Researcher: The nanobody covers a mostly helical surface of the NADP-dependent oxidoreductase yncB from Gammaproteobacteria, where aromatic and aliphatic side chains lie among charged ones.

The target sequence is MPGFTAYMGLLDIGQPKEGETLVVAAATGPVGATVGQIGKLKGCRVVGVAGGAEKCRHAIEVLGFDVCLDHHADDFAEQLVKACPKGIDIYYENVGGKVFDAVLPLLNTSARIPVCGLVSSYNATELPPGPDRLPLLMATVLKKRIRLQGFIIAQDYGHRIHEFRRRWGNG

The starting nanobody is EVQLVESGGGLVQPGGSLTLSCAASGFTVSSYIMAWYRQAPGKKRELVAFIIPDGFIDYMDSVKGRFTISRDNAKNSVYLQMNSLRAEDTAVYYCAAHRLRKGSPSWGQGTLVTVSS

In silico complex, binder last:
């Protein structure tokens, strides 16, 4: 499942190109790890975001990310600016909040933001706490012509899971 | 010691078929992203197809429907079935394992595929 989710979000929506910068939230989670590795394979600079120094070391040393930043750091936003000297072309969104706040001003023109839907978040009855970011987001989307697209793997891509399994019928 | 050994390259007529094999040792192919790349003379090496540990696969647009990547975990091998070959498929084909540490995949030595009348 993590690879299938990574494929649909990154390749169909993110459309990574050689030389682009990909930021991956939750870099050491099952989806984020796969997304980052595929980004590297496609020729991107891959900047991960994780919680804590050990997860960041794992992303760099084991998963092959170019940089991985600890979102707990007080200067996380400043570190992200330094890690993305050419801005951000793809942001794979799993987390929101503080990470999204730091990403938003760094988005390049025509950036793509796949938003990976979690079932628990899909059923939420209340907005997450925090500042209202909608006006800034909408202004950024207009100014930079951002492609922001959510997806829910069971609803949007489930038919391709069956096609994939059929093509590999011996395993 | 990690090794990748490609085989199956050769001369084939347009429209023909060829199967490339990549035998791996020193690691388990099902644990890494395995890929085929190709490099034609005077051109950059380009990604052709890849397969990830949970079995998901992607292809470059020009080979979709003609090429099939596969993995045999029992033989610790990866394959590229190439059908409907065209002159523009002529290249050295490389098997790669996308491994630990920044940057470098592990590469095989490559196998030459020539599509010519």
């Amino acid at each position: 499942m993590p690879g299938f989710t990574a494929y649909m979000g990154l390749l169909d929506i993110g459309q990574p190109k050689e030389g682009e910068t990909l930021v991956v939230a939750a870099a050491t989670g099952p989806v984020g790890a796969t997304v980052g590795q595929i980004g590297k394979l496609k020729g991107c600079r891959v900047v991960g975001v994780a919680g804590g120094a050990e997860k960041c070391r794992h992303a760099i040393e084991v998963l092959g990310f170019d940089v991985c930043l600890d979102h707990h750091a007080d200067d996380f936003a400043e570190q992200l600016v330094k890690a993305c000297p050419k801005g951000i072309d793809i942001y794979y969104e799993n987390v929101g909040g503080k990470v999204f706040d730091a990403v938003l001003p760094l988005l390049n023109t025509s950036a793509r933001i796949p938003v990976c839907g979690l079932v628990s978040s899909y059923n939420a009855t209340e907005l997450p706490p925090g500042p209202d970011r909608l006006p800034l987001l909408m202004a950024t989307v207009l100014k930079k012509r951002i492609r922001l697209q959510g997806f829910i793997i069971a609803q949007d891509y489930g038919h391709r899971i069956h096609e994939f399994r059929r093509r590999w019928g011996n395993g | 010691e990690v090794q990748l050994v490609e085989s199956g390259g050769g001369l084939v007529q347009p429209g023909g078929s060829l199967t490339l094999s990549c035998a791996a040792s020193g690691f388990t192919v099902s644990s890494y992203i395995m890929a085929w790349y190709r490099q034609a003379p005077g051109k950059k090496r380009e990604l052709v197809a890849f397969i990830i540990p949970d079995g998901f696969i992607d292809y470059m647009d020009s080979v979709k429907g003609r090429f099939t990547i596969s993995r045999d975990n029992a033989k610790n091998s990866v394959y590229l079935q190439m059908n409907s070959l065209r002159a523009e498929d002529t290249a050295v084909y490389y098997c790669a394992a996308h491994r630990l540490r920044k940057g470098s995949p592990s590469w095989g030595q490559g196998t030459l595929v020539t599509v010519s009348s």

Modeller: All structures and binding outcomes here come from computation, and none from measurement. Numbering runs sequentially along each chain, without an antibody scheme. Each trial modifies the best design so far, the template, and is compared with it.

Researcher: The first trial is Asp54→Tyr/Phe56→Met/Ile57→Tyr, in CDR2. Asp54 hydrogen-bonds to the backbone of target Gly3, Phe56 lies against target Tyr7 and Met8, and Ile57 meets target Trp168. What happens?

Modeller: Computed binding goes down, so the starting design stays. The variant cannot be placed reliably, leaving no contacts to show which substitution is responsible.

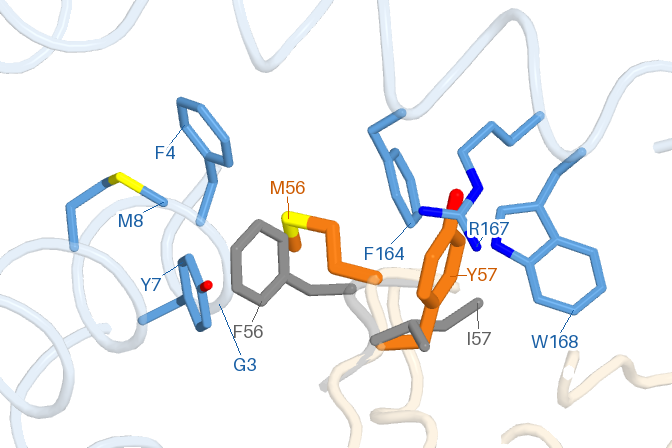
Phe56→Met/Ile57→Tyr overlaid on the template's pose near target Tyr7, Met8 and Trp168, with old side chains gray, new ones orange and target residues blue. Only one of the repeated predictions is pictured each time, with dashes for its possible hydrogen bonds; a bond that most other predictions lack is treated as absent in the text.

Researcher: What about Ile52→Val/Leu100→Arg? Ile52 in CDR2 touches target Gly3, and Leu100 in CDR3 touches target Val62.

Modeller: The pair is predicted to be helpful and enters the template. Val52 nestles against target Tyr7, Thr34 and Ile38, while Arg100 finds no lasting partner. The shorter valine may let CDR2 settle better against the helices, though neither substitution is tested alone.

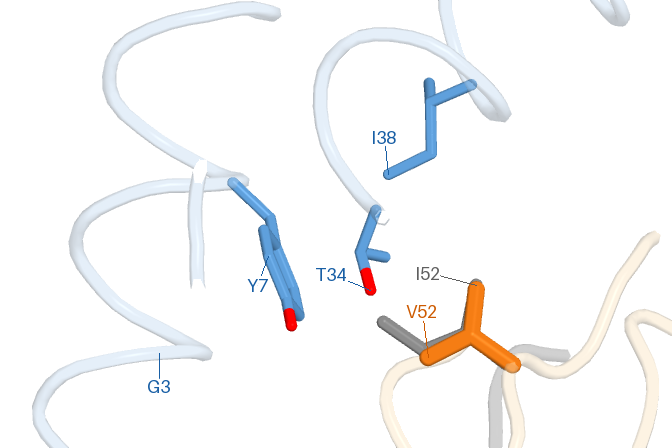
Ile52→Val among target Gly3, Tyr7, Thr34 and Ile38.

Researcher: And Phe56→Met by itself? The ring now contacts target Phe4, Tyr7, Met8 and Leu11.

Modeller: It is predicted to be harmful, so Phe56 stays. Methionine keeps target Phe4 and Tyr7 but loses Met8 and Leu11. A slim, flexible chain probably covers this hydrophobic patch less well than a broad ring.

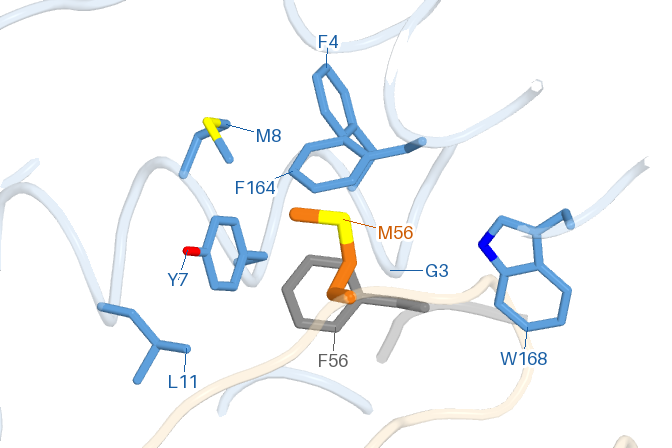
Phe56→Met beside target Phe4, Tyr7, Met8 and Leu11.

Researcher: His98 in CDR3 rests on target Leu41. How does His98→Ser fare?

Modeller: Computed binding goes up, and the template takes Ser98. It hydrogen-bonds to target Gln37, and the binder's framework Tyr37 gains a hydrogen bond to the backbone of target Leu41. The rigid, polar histidine ring may have fitted awkwardly against this helix.

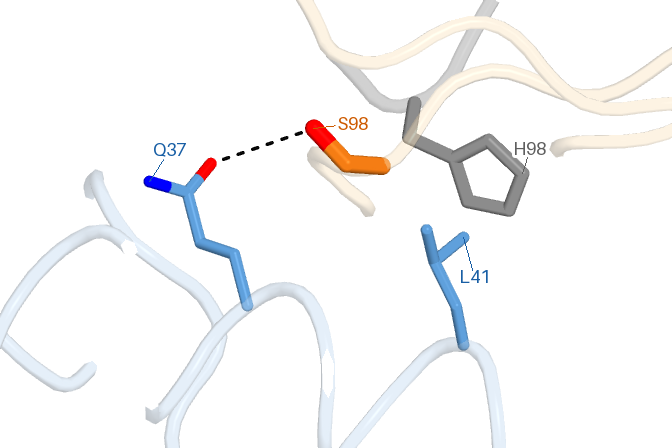
His98→Ser beside target Gln37 and Leu41.

Researcher: Next is Ile33→Leu/Asp54→Glu/Ser98→Ile. Ile33 in CDR1 contacts target Gln37 and Leu41, Asp54 now touches and hydrogen-bonds to target Tyr7, and Ser98 bonds to target Gln37.

Modeller: Computed binding goes down sharply, and the template stands. No dependable pose emerges. Even conservative substitutions alter branching or reach, which could spoil a close fit, but their effects cannot be separated here.

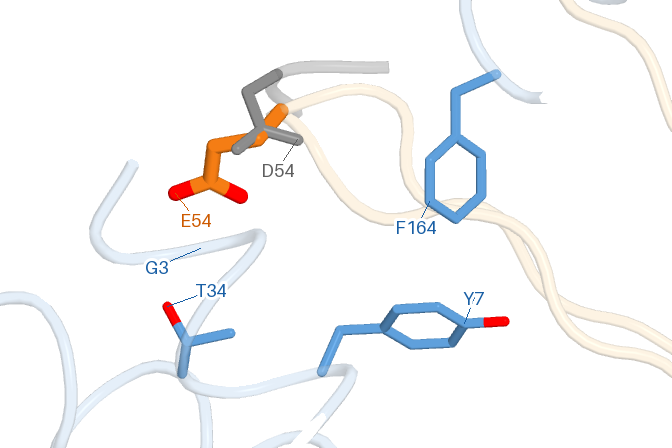
Asp54→Glu near target Gly3, Tyr7 and Thr34.

Researcher: What of Asp54→Gln/Asp58→Leu/Arg101→Ser? Asp54 bonds to target Tyr7, Asp58 in CDR2 lies against target Leu11, and Arg101 in CDR3 has no stable contact.

Modeller: This set is predicted to be very harmful and is dropped. The binder's placement becomes uncertain. Every variant replacing Asp54 so far does worse, hinting that its short carboxylate matters, although other substitutions always accompany it.

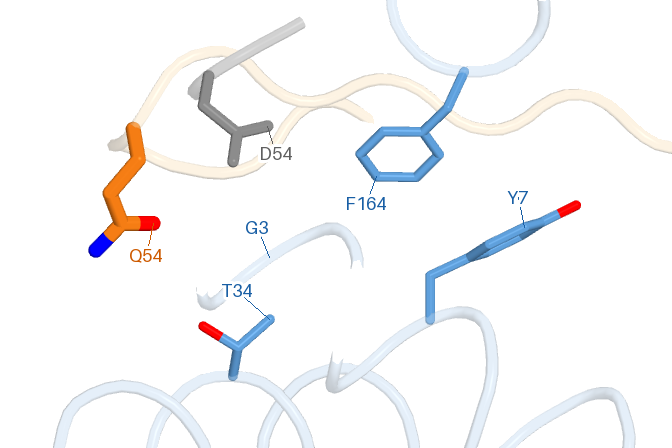
Asp54→Gln near target Gly3, Tyr7 and Thr34.

Researcher: Ala35, at the end of CDR1, only grazes target Leu41. What does Ala35→Asp do?

Modeller: It sends computed binding far down, so alanine stays. There is no trustworthy pose to inspect, but a carboxylate beside that leucine would probably shed water without gaining a compensating partner. A light contact can still be a sensitive position.

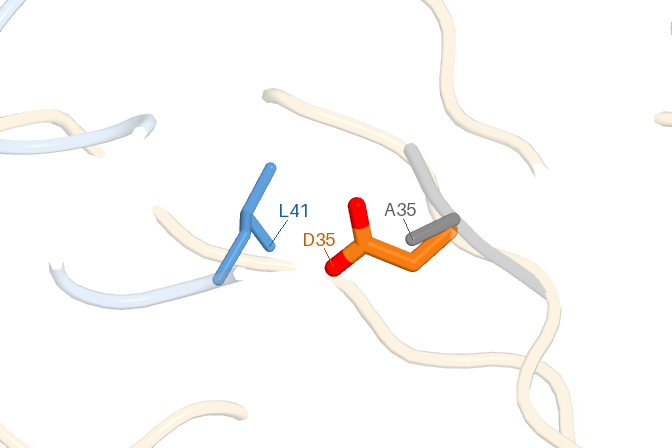
Ala35→Asp overlaid on the template's pose beside target Leu41.

Researcher: Then comes Tyr32→Asn/Ser104→Gly, in CDR1 and CDR3 respectively. Neither old residue consistently touches the target.

Modeller: Computed binding goes up, and both are carried forward. Neither new residue holds a contact either, but the pose shifts and binder Tyr37 now leans on target Leu41. The effect may be indirect, through loop shape, since contacts at the substituted positions do not explain it.

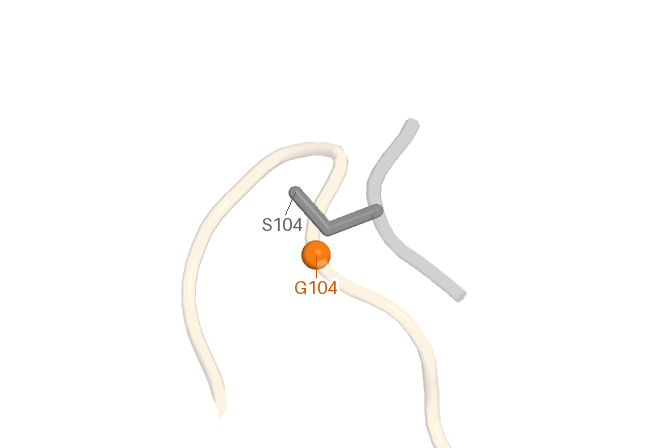
Ser104→Gly, with no target residue near enough to draw.

Researcher: How about Ser98→Ile/Arg99→Tyr/Pro105→Ile, all in CDR3? Ser98 touches target Gln37, Arg99 brushes target Val62 and Leu63, and Pro105 has no regular partner.

Modeller: Together they are predicted to be helpful, giving a new template. Ile98 contacts target Gln37 and Leu41, Ile105 also reaches that leucine, and Tyr99 just skims target Val62. Enclosing the leucine in aliphatic side chains plausibly supplies the gain. Ser98→Ile also appeared in an earlier losing set, so a group's outcome need not apply to each member.

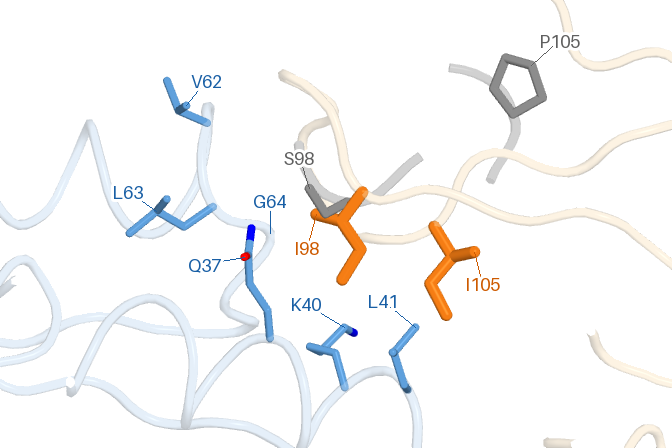
Ser98→Ile/Pro105→Ile near target Gln37, Lys40, Leu41 and Val62.

Researcher: Now Ile57→Leu/Tyr59→Leu/Arg100→Phe. In CDR2, Ile57 and Tyr59 both lie against target Trp168. Arg100 by now touches target Val62, and their backbones share a hydrogen bond.

Modeller: Computed binding goes down, and the template is kept. Neither leucine holds on to the target, and Phe100 only brushes target Glu61 and Val62. Binder Val52 picks up target Ile38, apparently too little to offset loosening at both sites.

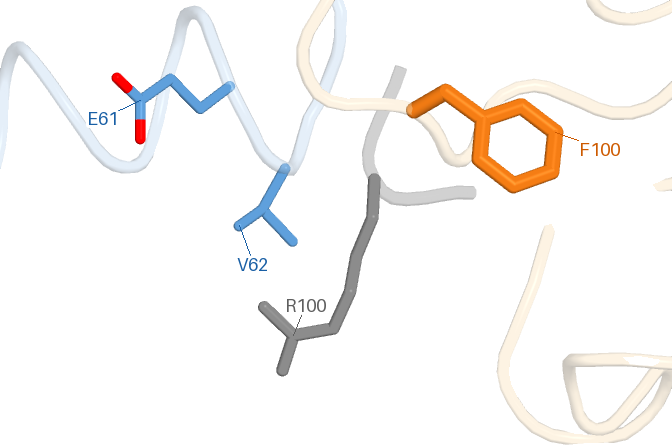
Arg100→Phe beside target Glu61 and Val62.

Researcher: What follows from Phe50→Lys/Ile57→Leu/Arg101→His? Phe50 in CDR2 covers target Ile38 and Leu41, Ile57 meets target Trp168, and Arg101 now hydrogen-bonds to target Glu61, backbone to backbone.

Modeller: The combination is predicted to be strongly harmful and is discarded. With no reliable pose, the cause is uncertain. Lys50 is a reasonable suspect, because it puts a charge where a ring covered hydrophobic side chains.

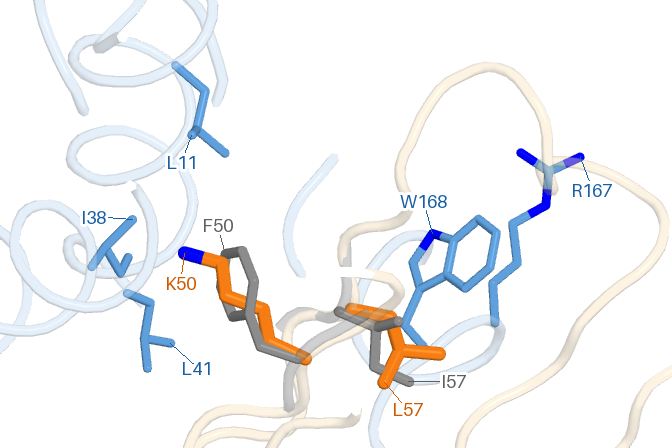
Phe50→Lys/Ile57→Leu overlaid on the template's pose near target Ile38, Leu41 and Trp168.

Researcher: And Ile57→Arg/Asp58→Tyr? The old residues contact target Trp168 and Leu11, respectively.

Modeller: Computed binding is about level, so the template stays. Arg57 keeps target Trp168 and hydrogen-bonds to the backbone of target Arg167, while Tyr58 touches target Tyr7 and Leu11. Nearby binder residues gain other contacts, but Val52 loses target Tyr7, Asp54 loses its hydrogen bond to that tyrosine, and Phe56 loses target Leu11. Gains and losses seem to cancel.

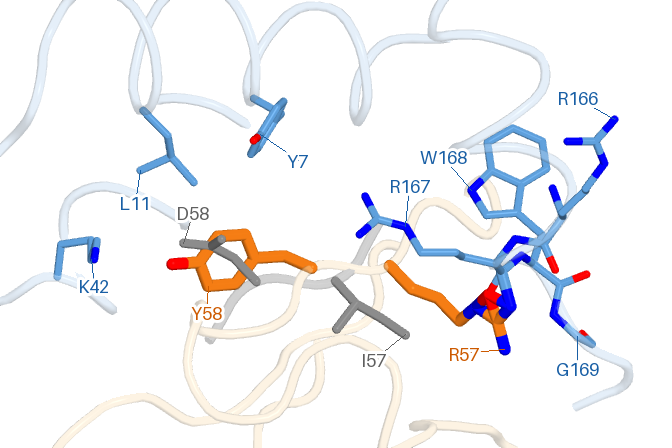
Ile57→Arg/Asp58→Tyr near target Tyr7, Leu11, Arg167 and Trp168.

Researcher: What does Ile57→Leu do alone, at that contact with target Trp168?

Modeller: It is predicted to be harmless but brings no clear gain, and the template keeps Ile57. Leu57 still lies against the tryptophan and adds a backbone hydrogen bond to it. This tolerance suggests that the losing sets containing Leu57 suffered mainly from their other substitutions.

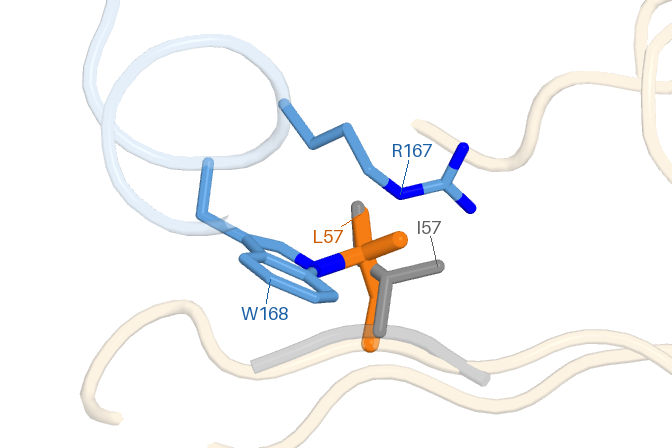
Ile57→Leu beside target Arg167 and Trp168.

Researcher: Consider Phe56→Met/Gly104→Asn. Phe56 spans target Phe4, Tyr7, Met8 and Leu11, while Gly104 lightly touches target Lys40 and Gly64.

Modeller: Computed binding goes down, and neither is adopted. Met56 again reaches only target Phe4 and Tyr7, and Asn104 has no stable partner. Binder Asp58 gains a salt bridge to target Lys42, but CDR3 loses its backbone bond to target Val62 and contacts with target Ile60 and Leu41. Methionine could account for the decline, with asparagine perhaps disturbing CDR3 too.

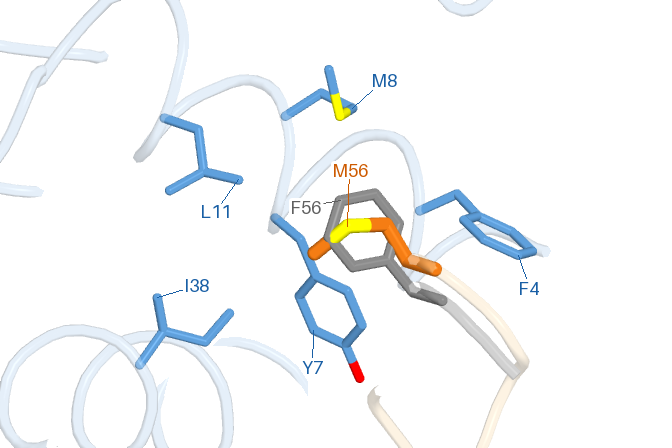
Phe56→Met near target Phe4, Tyr7, Met8, Leu11 and Ile38.

Researcher: What about Ile98→Val/Arg100→Ile? Ile98 sits against target Gln37 and Leu41, and Arg100 has its contact and backbone bond with target Val62.

Modeller: The pair is predicted to be harmful, leaving the template unchanged. Val98 retains only target Leu41, Ile100 makes no lasting contact, and binder Ala35 and Ile105 come off that leucine. Binder Lys102 also loses target Ile60. Either a shorter side chain at 98 or branching near the backbone at 100 could unseat the loop.

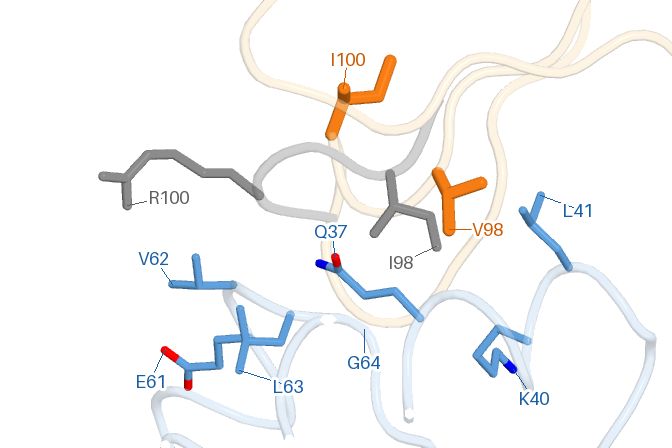
Ile98→Val/Arg100→Ile near target Gln37, Leu41 and Val62.

Researcher: And Asp54→Tyr/Phe56→Trp/Ile105→Trp? Asp54 touches target Phe4 and bonds to target Tyr7, Phe56 covers its hydrophobic patch, and Ile105 meets target Leu41.

Modeller: Computed binding goes down steeply, and the set is rejected. No convincing pose is found. Each substitution adds bulk, so crowding is a plausible cause.

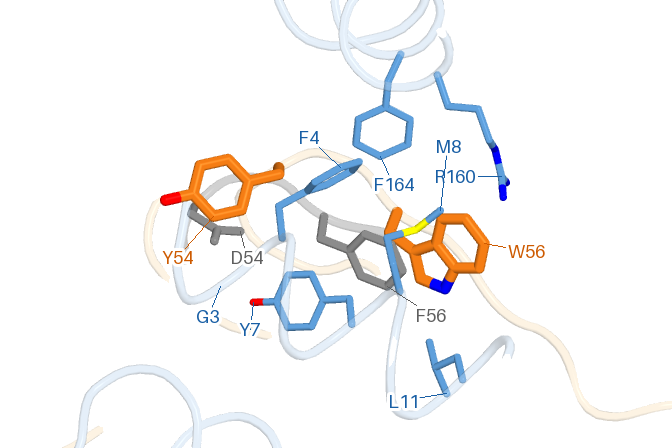
Asp54→Tyr/Phe56→Trp near target Phe4, Tyr7, Met8 and Leu11.

Researcher: Which design is best overall?

Modeller: The one carrying Tyr32→Asn/Ile52→Val/His98→Ile/Arg99→Tyr/Leu100→Arg/Ser104→Gly/Pro105→Ile. Its computed binding is far above that of the start, and its interface is predicted with confidence.

Its sequence is EVQLVESGGGLVQPGGSLTLSCAASGFTVSSNIMAWYRQAPGKKRELVAFIVPDGFIDYMDSVKGRFTISRDNAKNSVYLQMNSLRAEDTAVYYCAAIYRRKGGISWGQGTLVTVSS

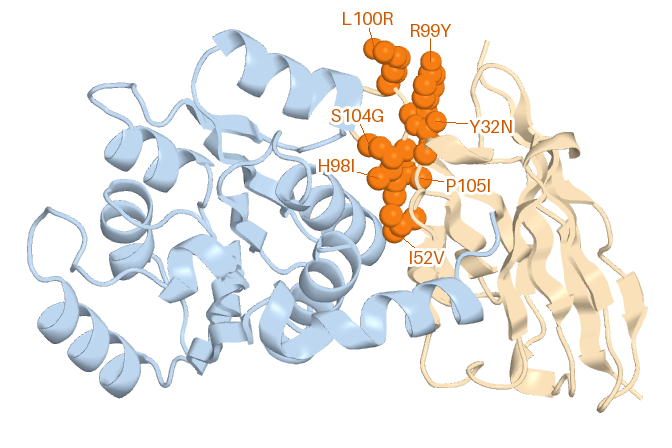
The whole final complex, with the target pale blue, the binder pale orange and side chains that differ from the start as orange spheres.

Researcher: So what does this target want from a binder?

Modeller: The predictions favor a hydrophobic enclosure around target Leu41, built from binder Ile33, Ala35, Tyr37, Leu47, Phe50, Ile98 and Ile105, with Tyr37 also bonding to the target backbone. Around target Tyr7, they favor a phenyl ring at binder position 56 and, less certainly, a compact Val52 and a short, hydrogen-bonding Asp54.

Binder Arg100 and Arg101 hold target Val62 and Glu61 through backbone hydrogen bonds, so side chains that preserve CDR3's shape, perhaps helped by Gly104, seem preferred. Binder Ile57 and Tyr59 cover target Trp168, and position 57 tolerates leucine, or arginine alongside Tyr58.

The clearest things to avoid in the binder are aspartate at 35 and methionine at 56, each predicted to be harmful alone. Evidence from combined substitutions also argues against putting a charge at 50, replacing Asp54, swapping Arg100 for a bulky hydrophobic residue, and crowding several larger aromatics into the interface.